Refining an antibody Fv against an ArsR family regulator

The surface this binder covers runs along a helix, through a short loop and onto neighbouring strands, mixing charged side chains with hydrophobic ones. It belongs to an ArsR family transcriptional regulator from Pseudomonadota, possibly represented by just one domain. All structures and binding effects here are computed predictions, not measurements.

Target sequence: MDGVLQYLRSHGQGFDTEIAAAIGMPIEKVRRQLADLSADGDVLVCRSIQFKEGQPVEAMLCRVSGYIPPASPGRKPKR

Starting design: VH: QVQLKESGPGILQPSQTLSLTCSFSGFSLSTSRKMLSWIRQPSGKGLEWLAHIISNNESAYNPSLKSRLKISKDTSNNQVFLKITSVDTADTATYYCVQLSRGYWGQGTSVTVSS VL: DIVLTQSPGSLAVSLGQRATISCRASESLEKLDFDFLHWYQQKPGQPPKLLIYRASNRASGIPDRFSGSGSRTDFTLTINPVEADDVATYYCQQSVNLHPTFGAGTKLEIK

Structure prediction before any mutation:
């Protein structure tokens, strides 16, 4: 089991940049593995915006299929 | 060898509910094979996505049809279901069960909504 | 919704020649440094058959006379050389988000 899928299975979800940092893998290799996993239906990927040092940076929020993120308090969950 | 097989009523009347079933065969069930989709095609026309079922707890629907669609599954029998309420003649099409991540398509089931 | 515009709507190509089909997206299809644009072939009475995935990768069993190129918003399917078996309608499809959309199709005929 590749470190990318193992990370996502133990955390439920994570940004591609966080996965790269956590497992010590170059972001390009992480993204290639995520694309393959997404094509196999193991992982779902959404575009998201993070802010780093006050600047918006596009990031890919990735989650293992079947993961239910915690609902935000006081908000309706989106589907 | 993966197979997807659709079944449905063939012919309906307007205002009825269309119920479709997708049955799987030829592959082992694993967590990596959880997303399935319904896509339809009116005769001589293009392809329109209807819904995904994404793992046990998530579904996604085409927003233009969302109020009429319900996707569900029976994991113990390897089946996925789609219901379309209040059909009319615009719902006449071939309906496909699809594993889009792999490009696997069933043969389709023809549905006609007659006047 | 992401609109995919195919051109031409139809084309006729002589056997042995090159056919080129264009797909333009209303916004970038790039995600994870890949372009999530796919090409399908469909013959009458059959389901679509995957030819090319993620812009340029041939699906299993697809001969190398089918190739895909392009990035971000502009994509091309090339069939070279065209054979009689290639008479079909060709669709592009994107999967950059959870709402996949399809081009309107391009009908290829032999002249």
């Amino acid at each position: 089991m590749d470190g990318v899928l193992q990370y996502l299975r133990s955390h439920g979800q994570g940004f591609d940049t966080e996965i790269a940092a956590a497992i010590g893998m170059p972001i390009e290799k992480v993204r290639r593995q995520l694309a393959d996993l997404s094509a196999d239906g193991d992982v779902l990927v959404c575009r998201s915006i993070q802010f780093k040092e006050g600047q918006p940076v596009e990031a890919m929020l990735c989650r293992v299929s079947g993961y239910i993120p915690p609902a935000s308090p006081g908000r309706k969950p989106k589907r | 060898q993966v197979q997807l097989k659709e079944s449905g009523p063939g012919i309906l009347q307007p205002s009825q509910t269309l119920s479709l079933t997708c049955s799987f065969s030829g592959f082992s069930l694993s967590t990596s094979r959880k997303m399935l989709s319904w896509i339809r095609q009116p005769s001589g026309k293009g392809l329109e996505w209807l819904a995904h079922i994404i793992s046990n707890n998530e579904s996604a629907y085409n927003p233009s049809l969302k109020s009429r669609l319900k996707i569900s599954k029976d994991t113990s029998n390897n089946q996925v279901f789609l219901k379309i309420t209040s059909v009319d003649t615009a719902d006449t099409a071939t309906y496909y069960c699809v594993q889009l991540s792999r490009g696997y398509w069933g043969q389709g089931t023809s549905v006609t909504v007659s006047s | 919704d992401i609109v995919l515009t195919q051109s031409p709507g139809s084309l006729a190509v002589s056997l042995g020649q090159r056919a080129t089909i264009s797909c333009r997206a209303s916004e970038s299809l790039e995600k994870l440094d890949f372009d999530f644009l796919h090409w399908y072939q469909q013959k009458p009475g059959q389901p679509p058959k995957l030819l090319i995935y993620r812009a340029s990768n041939r699906a299993s069993g697809i001969p190398d006379r089918f190739s895909g190129s392009g990035s971000r918003t502009d994509f091309t399917l090339t069939i070279n050389p065209v054979e009689a078996d290639d008479v079909a309608t060709y669709y592009c499809q994107q999967s950059v988000n959870l709402h996949p959309t399809f081009g309107a199709g391009t009908k290829l005929e032999i002249k």

Numbering runs sequentially along each chain, without an antibody numbering scheme. Binder residues are marked VH or VL, and unmarked residues are the target's. Each step is compared with the working design, the best so far.

Step 1. Does VH I54→G / VL S28→N / VL K31→F / VL L32→K hurt binding? VH I54, in CDR-H2, has no steady contact. In CDR-L1, VL S28 grazes R47, VL K31 rests on V45, and VL L32 nestles among R31, L34, A35, V45 and M60.

Result: Yes, predicted binding is far worse, and no reliable pose emerges. Putting a charged lysine into leucine's largely hydrophobic niche is a plausible cause, though four simultaneous changes leave the blame open.

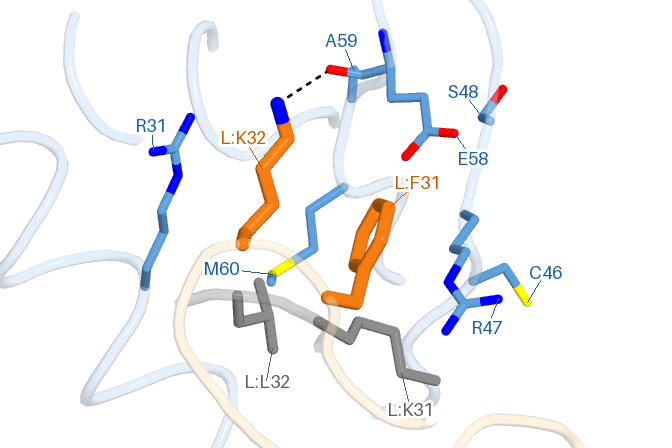
VL L32→K and VL K31→F near R31, R47 and M60, with old side chains gray, new ones orange and target residues blue. Throughout, dashed lines are the polar contacts of just the one model drawn; the text goes by what most predictions agree on, which may be fewer bonds.

Step 2. Does VL L29→D compromise recognition of the target? This CDR-L1 leucine makes no lasting contact.

Result: Yes, predicted recognition suffers badly, and the binding position becomes uncertain. Lost contacts cannot explain this; the leucine may support the loop's shape from within, which a charged aspartate would do poorly.

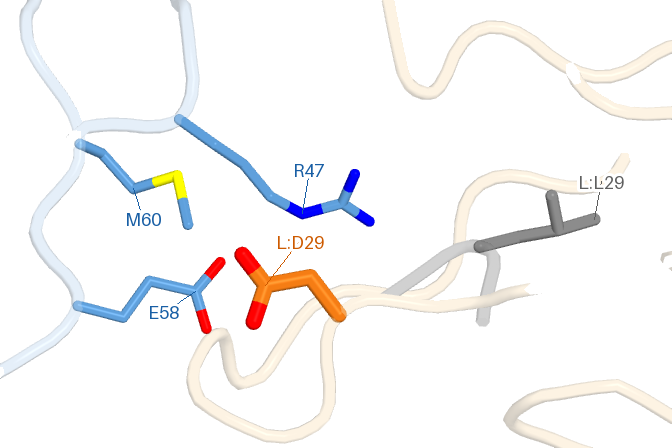
VL L29→D, superimposed on the earlier pose, near R47, E58 and M60.

Step 3. Is this binder improved by VL F34→L? The phenylalanine, in CDR-L1, lies against R32 and A35 on the helix.

Result: It appears so, and the replacement is kept. The leucine only brushes R31, R32 and A35, while neighbouring VL D33 now packs against R31. A smaller side chain may let the loop settle more comfortably on the helix.

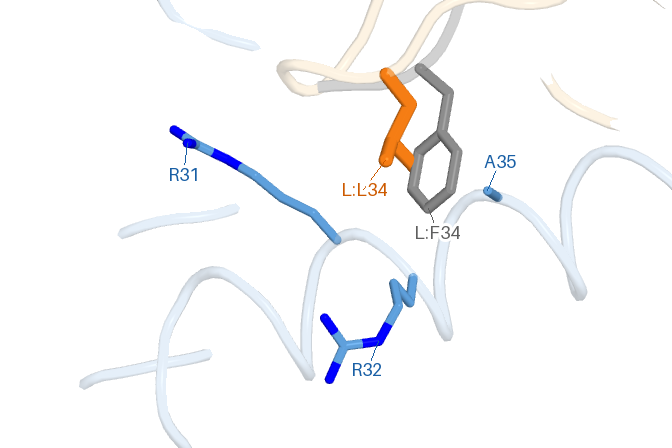
VL F34→L beside R31, R32 and A35.

Step 4. Does VH R33→Y / VL S28→N / VL L32→E hurt binding? VH R33, in CDR-H1, forms a salt bridge with D42 but sits near the like charge of R9. VL S28 has no steady partner, and VL L32 fills its niche.

Result: Yes, predicted binding falls sharply, with no dependable pose. Burying glutamate among hydrophobic residues is probably costly, and losing the salt bridge may contribute.

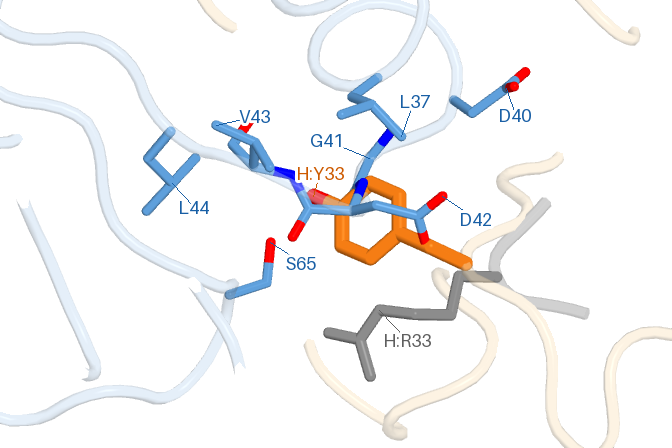
VH R33→Y, superimposed on the earlier pose, near D40, G41 and D42.

Step 5. Does VH Y61→D / VH R102→Y / VL L32→Y compromise recognition? VH Y61, in CDR-H2, has no regular contact, VH R102 in CDR-H3 pairs with D40, and VL L32 sits between helix and strands.

Result: Yes, modelled recognition is far poorer, and the binder cannot be placed reliably. Tyrosine may be too bulky for the leucine's niche, but the other replacements could also be responsible.

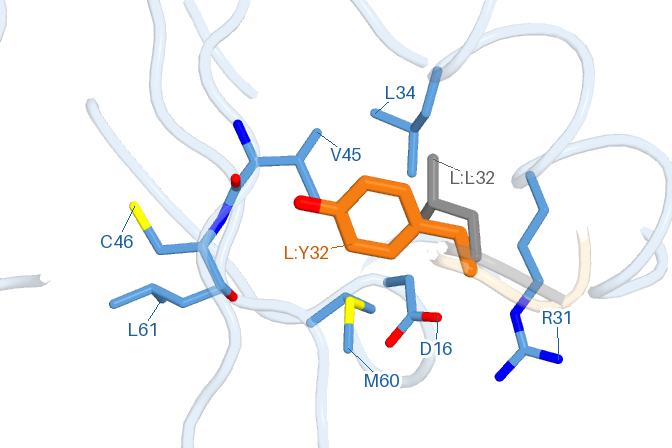
VL L32→Y, superimposed on the earlier pose, among R31, L34, V45 and M60.

Step 6. Is the binder improved by VH S32→R / VH N56→G / VL K31→G? VH S32, in CDR-H1, has no steady contact, VH N56 in CDR-H2 grazes S65 and G66, and VL K31 leans on V45.

Result: It appears not; predicted binding worsens greatly, leaving no clear pose. The two glycines remove contact surface and may make their loops too flexible.

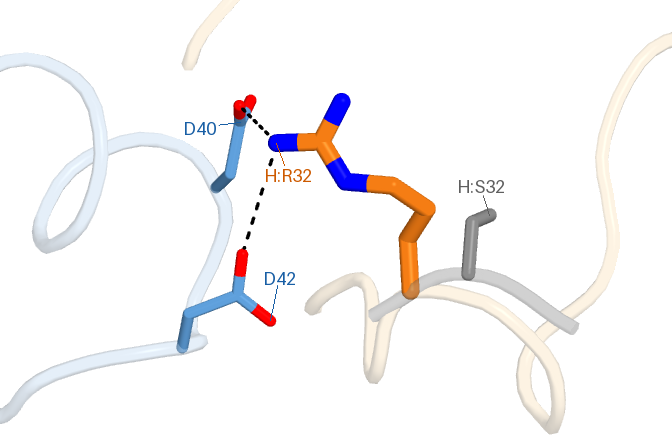
VH S32→R near D40 and D42.

Step 7. Does VH L36→F / VH I54→L / VH S59→T hurt binding? VH I54 now rests on G41, while VH L36 in CDR-H1 and VH S59 in CDR-H2 lack lasting contacts.

Result: No, it is predicted to help, and all three join the working design. VH L54 still covers G41, and the other two remain without partners. VH M35 meets D40, VH S55 hydrogen-bonds to D42 and VL L32 reaches D16, while VH R102 loses its salt bridge to D40. This suggests a small resettling of the interface, which this step cannot assign to one replacement.

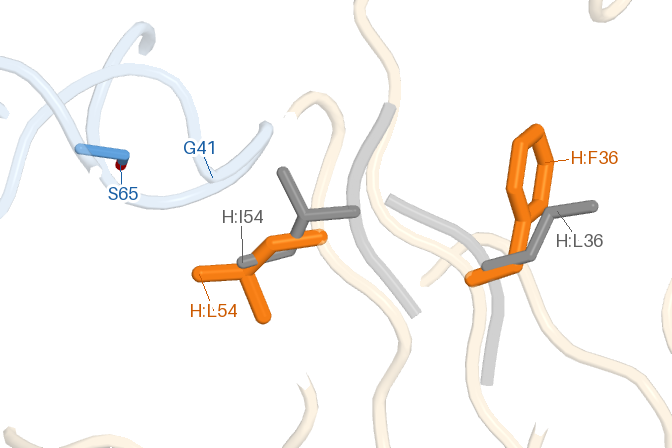
VH I54→L and VH L36→F, with G41 and S65.

Step 8. Does VH N56→S / VL S28→N / VL K31→M / VL N97→M compromise recognition? VH N56 hydrogen-bonds to the backbone of S65, VL S28 skims R47, and VL K31 touches V45. VL N97, in CDR-L3, has no steady contact.

Result: No, predicted recognition improves, and all four are kept. VL M31 spreads across V45, C46, R47 and M60, the backbone of VL N28 hydrogen-bonds to R47, and VH S56 packs against and hydrogen-bonds to S65. VL M97 has no steady partner. VH E58 pairs with R63, and VH M35 shifts from D40 to G41. Flexible, uncharged methionine plausibly suits the strand surface, though the credit belongs to the set.

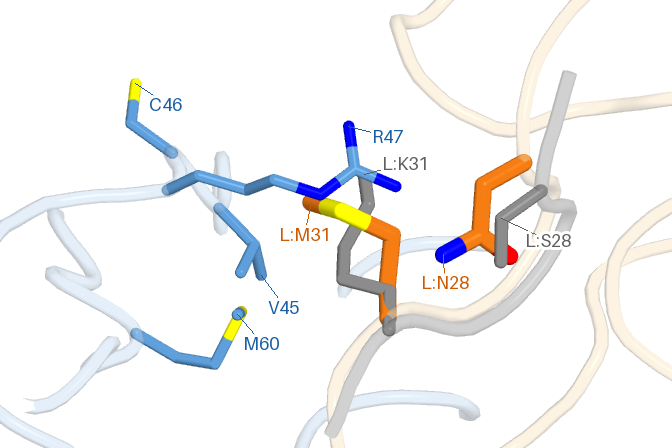
VL K31→M and VL S28→N beside V45, C46, R47 and M60.

Step 9. Is the binder improved by VH L54→D / VH E58→K / VL M31→A / VL F36→P? VH L54 covers G41, and VH E58 in CDR-H2 engages R63 and the backbone of G66. VL M31 lies along the strands, and VL F36 in CDR-L1 rests on A35.

Result: It appears not; predicted binding is much weaker, without a trustworthy pose. Lysine would face R63 with a like charge, and the other replacements strip away hydrophobic packing, so several causes are possible.

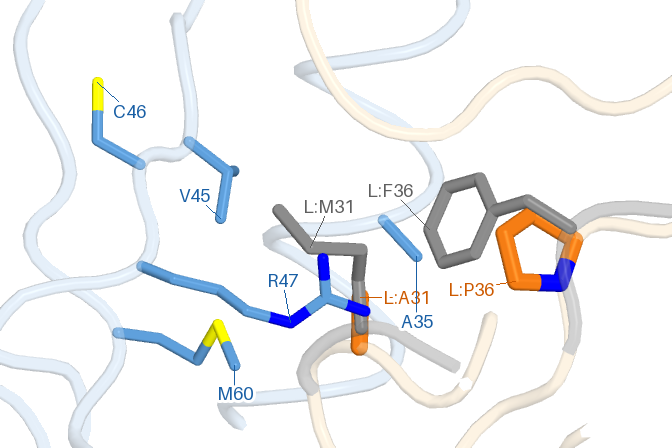
VL M31→A and VL F36→P near A35, V45, C46, R47 and M60.

Step 10. Does VL V96→T hurt binding? This CDR-L3 valine just reaches R47.

Result: No, predicted binding is essentially unchanged, and the working design keeps valine. Threonine brushes V45, and VH R33 gains a salt bridge to D42. A similarly shaped side chain at such a light contact probably matters little.

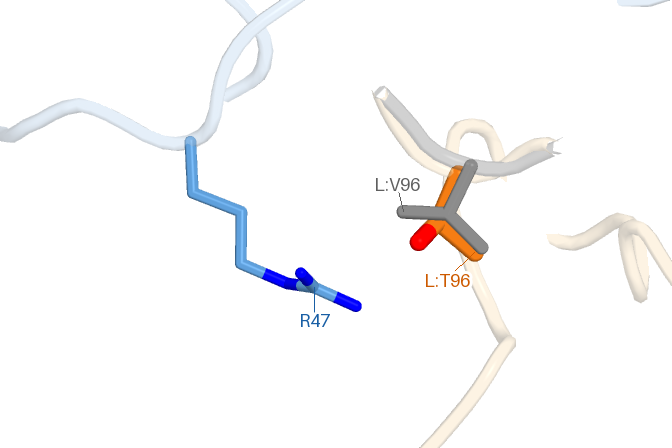
VL V96→T near R47.

Step 11. Does VH R33→L / VL N28→A / VL V96→Y compromise recognition? VH R33 lies near positively charged R9, VL N28 bonds to R47 through its own backbone, and VL V96 grazes R47.

Result: Yes, computed recognition deteriorates severely, and no convincing pose remains. Any relief of repulsion is apparently outweighed, perhaps by tyrosine crowding the interface, but the cause is unresolved.

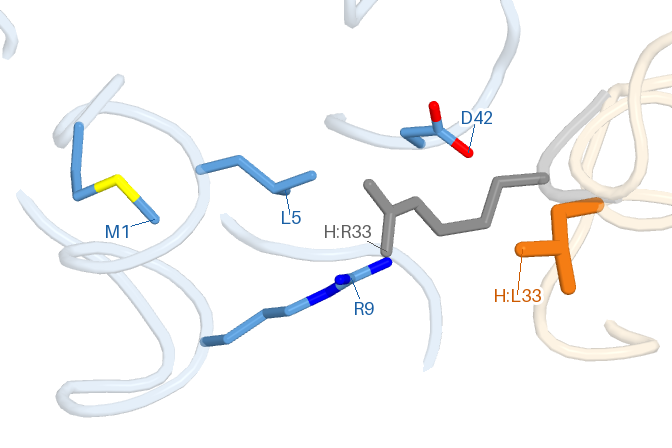
VH R33→L near L5, R9 and D42.

Step 12. Is the binder improved by VH L54→I? The leucine packs against G41 in the target's loop.

Result: It appears not; predicted binding worsens. Isoleucine only skims G41 and S65, VH M35 leaves G41, and VH S56 loses its hold on S65, although VH R33 pairs with D42. Branching nearer the backbone probably fits less well, which suggests that leucine contributed to the gain in step 7.

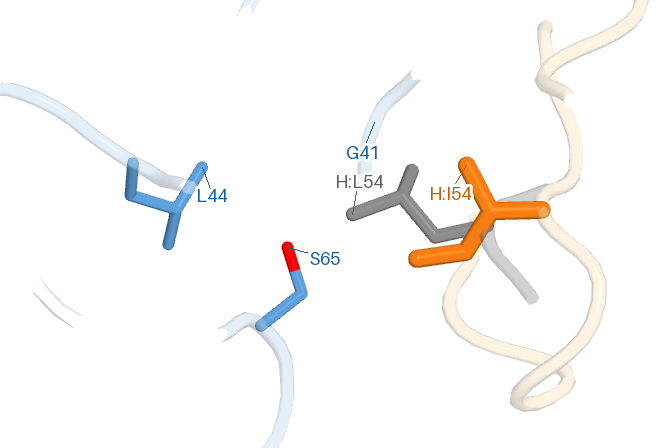
VH L54→I beside G41, L44 and S65.

Step 13. Does VL L32→I hurt binding? The leucine contacts D16, R31, L34, A35, V45 and M60.

Result: Yes, it hurts predicted binding. Isoleucine keeps most of these partners but misses V45, and VL L34 loses its contact with R32. Since the two isomers are similarly hydrophobic, the niche seems to select for shape as well.

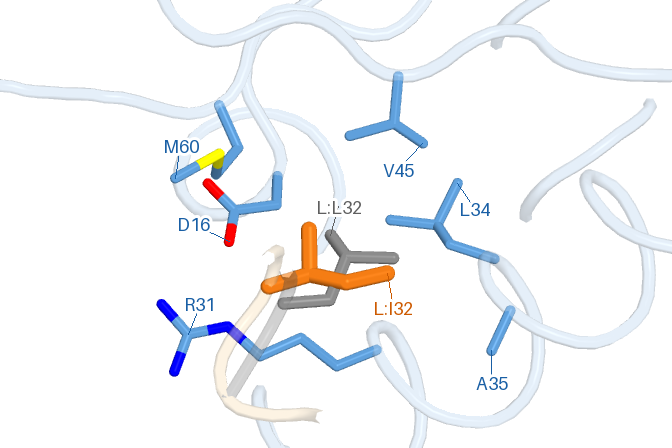
VL L32→I among D16, R31, L34, A35, V45 and M60.

Step 14. Does VL D33→L compromise recognition? This CDR-L1 aspartate packs against R31 and forms a salt bridge with it.

Result: Yes, predicted recognition is compromised. Leucine preserves the packing but cannot pair with the charge, so the salt bridge is probably what makes aspartate valuable.

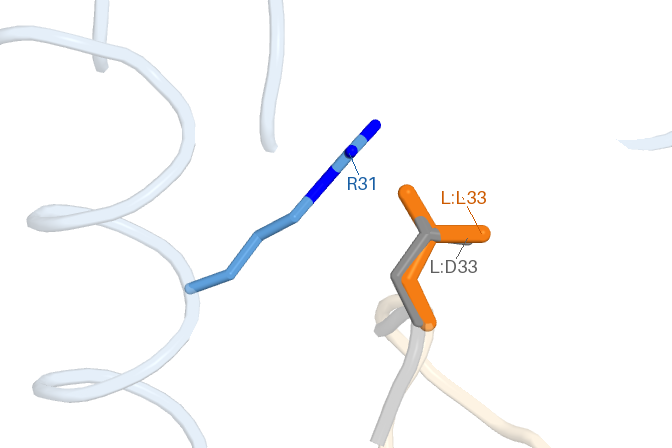
VL D33→L beside R31.

Step 15. Is the binder improved by VH R33→N / VH E58→W / VL L32→W / VL L34→Q? VH R33 is near R9, VH E58 holds R63 and G66, VL L32 occupies its niche, and VL L34 rests on R32.

Result: It appears not; modelled binding drops steeply, and the pose is undetermined. One tryptophan may overfill the niche and the other removes a salt bridge, but their effects cannot be separated from the rest.

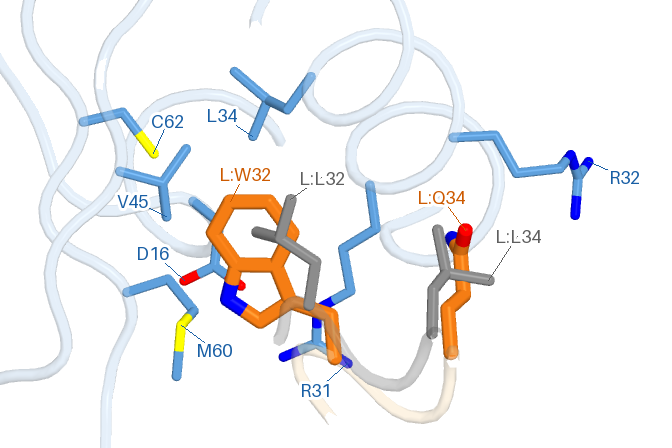
VL L32→W and VL L34→Q, superimposed on the earlier pose, near R31, R32, V45 and M60.

Step 16. Does VH S55→Q / VH S101→K / VL M31→D hurt binding? VH S55, in CDR-H2, brushes D42 and S65. VH S101, in CDR-H3, fits against A39 and D40 and hydrogen-bonds to the latter. VL M31 covers V45, C46, R47 and M60.

Result: Yes, predicted binding is far worse, with no credible pose. Longer side chains may not fit where the serines sit, and aspartate is a poor substitute for methionine's nonpolar surface.

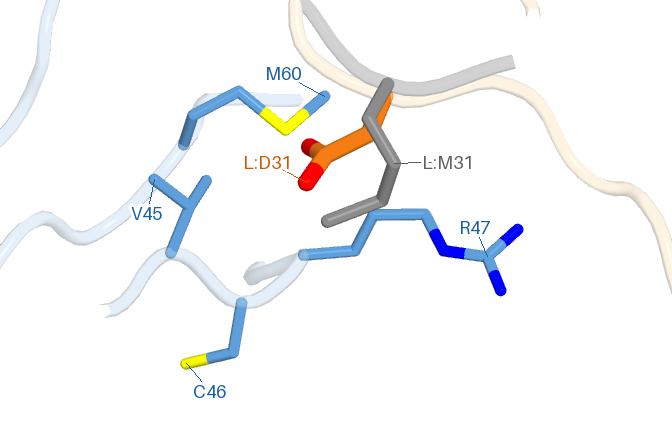
VL M31→D beside V45, C46, R47 and M60.

Step 17. Does VH T31→E / VH S32→L / VL H99→L compromise recognition? The first two lie in CDR-H1 and the third in CDR-L3, and none touches the target steadily.

Result: No, predicted recognition improves, and the set is kept. The new side chains also lack steady contacts, but VH L54 extends onto L44 and S65, VH S56 hydrogen-bonds to the backbone of G66, and VH R33 is no longer close to R9. The benefit seems indirect, perhaps through loop positioning.

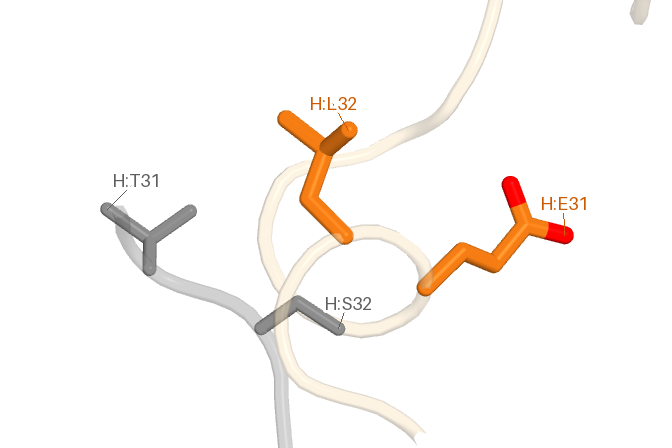
VH T31→E and VH S32→L in the superimposed designs, with no target residue close enough to draw.

The best design carries the replacements from steps 3, 7, 8 and 17. Its modelled interface is confident, and it is predicted to bind far better than the starting design.

Final design: VH: QVQLKESGPGILQPSQTLSLTCSFSGFSLSELRKMFSWIRQPSGKGLEWLAHILSSNETAYNPSLKSRLKISKDTSNNQVFLKITSVDTADTATYYCVQLSRGYWGQGTSVTVSS VL: DIVLTQSPGSLAVSLGQRATISCRASENLEMLDLDFLHWYQQKPGQPPKLLIYRASNRASGIPDRFSGSGSRTDFTLTINPVEADDVATYYCQQSVMLLPTFGAGTKLEIK

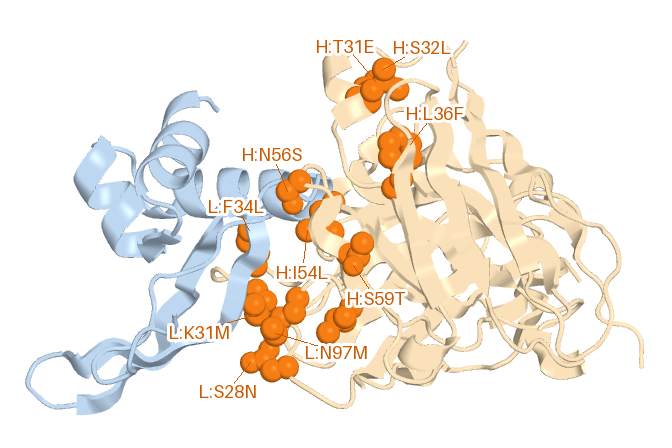
The final complex, with the target pale blue, the binder pale orange and side chains changed from the start as orange spheres.

What does this target want from a binder? The predictions favor a hydrophobic CDR-L1 between helix and strands: leucine at VL 32 in the niche around L34, A35, V45 and M60, methionine at VL 31 along the strands, and leucine over phenylalanine at VL 34. VL L29 is worth preserving despite its lack of contacts. On the heavy side, they favor leucine at VH 54 over G41, L44 and S65, with small hydrogen-bonding serines at VH 55, 56 and 101 facing D42, S65 and D40.

Complementary charges complete the modelled interface: VL D33 with R31, VL R54 with D36, VH K34 with D40 and VH E58 with R63, though only the first is tested alone. The predictions argue against isoleucine at VL 32 or VH 54, aspartate at VL 29, and giving up the charge at VL 33. Less certainly, because those replacements come in groups, they discourage charged or aromatic residues at VL 32 and small, acidic or aromatic ones at VL 31.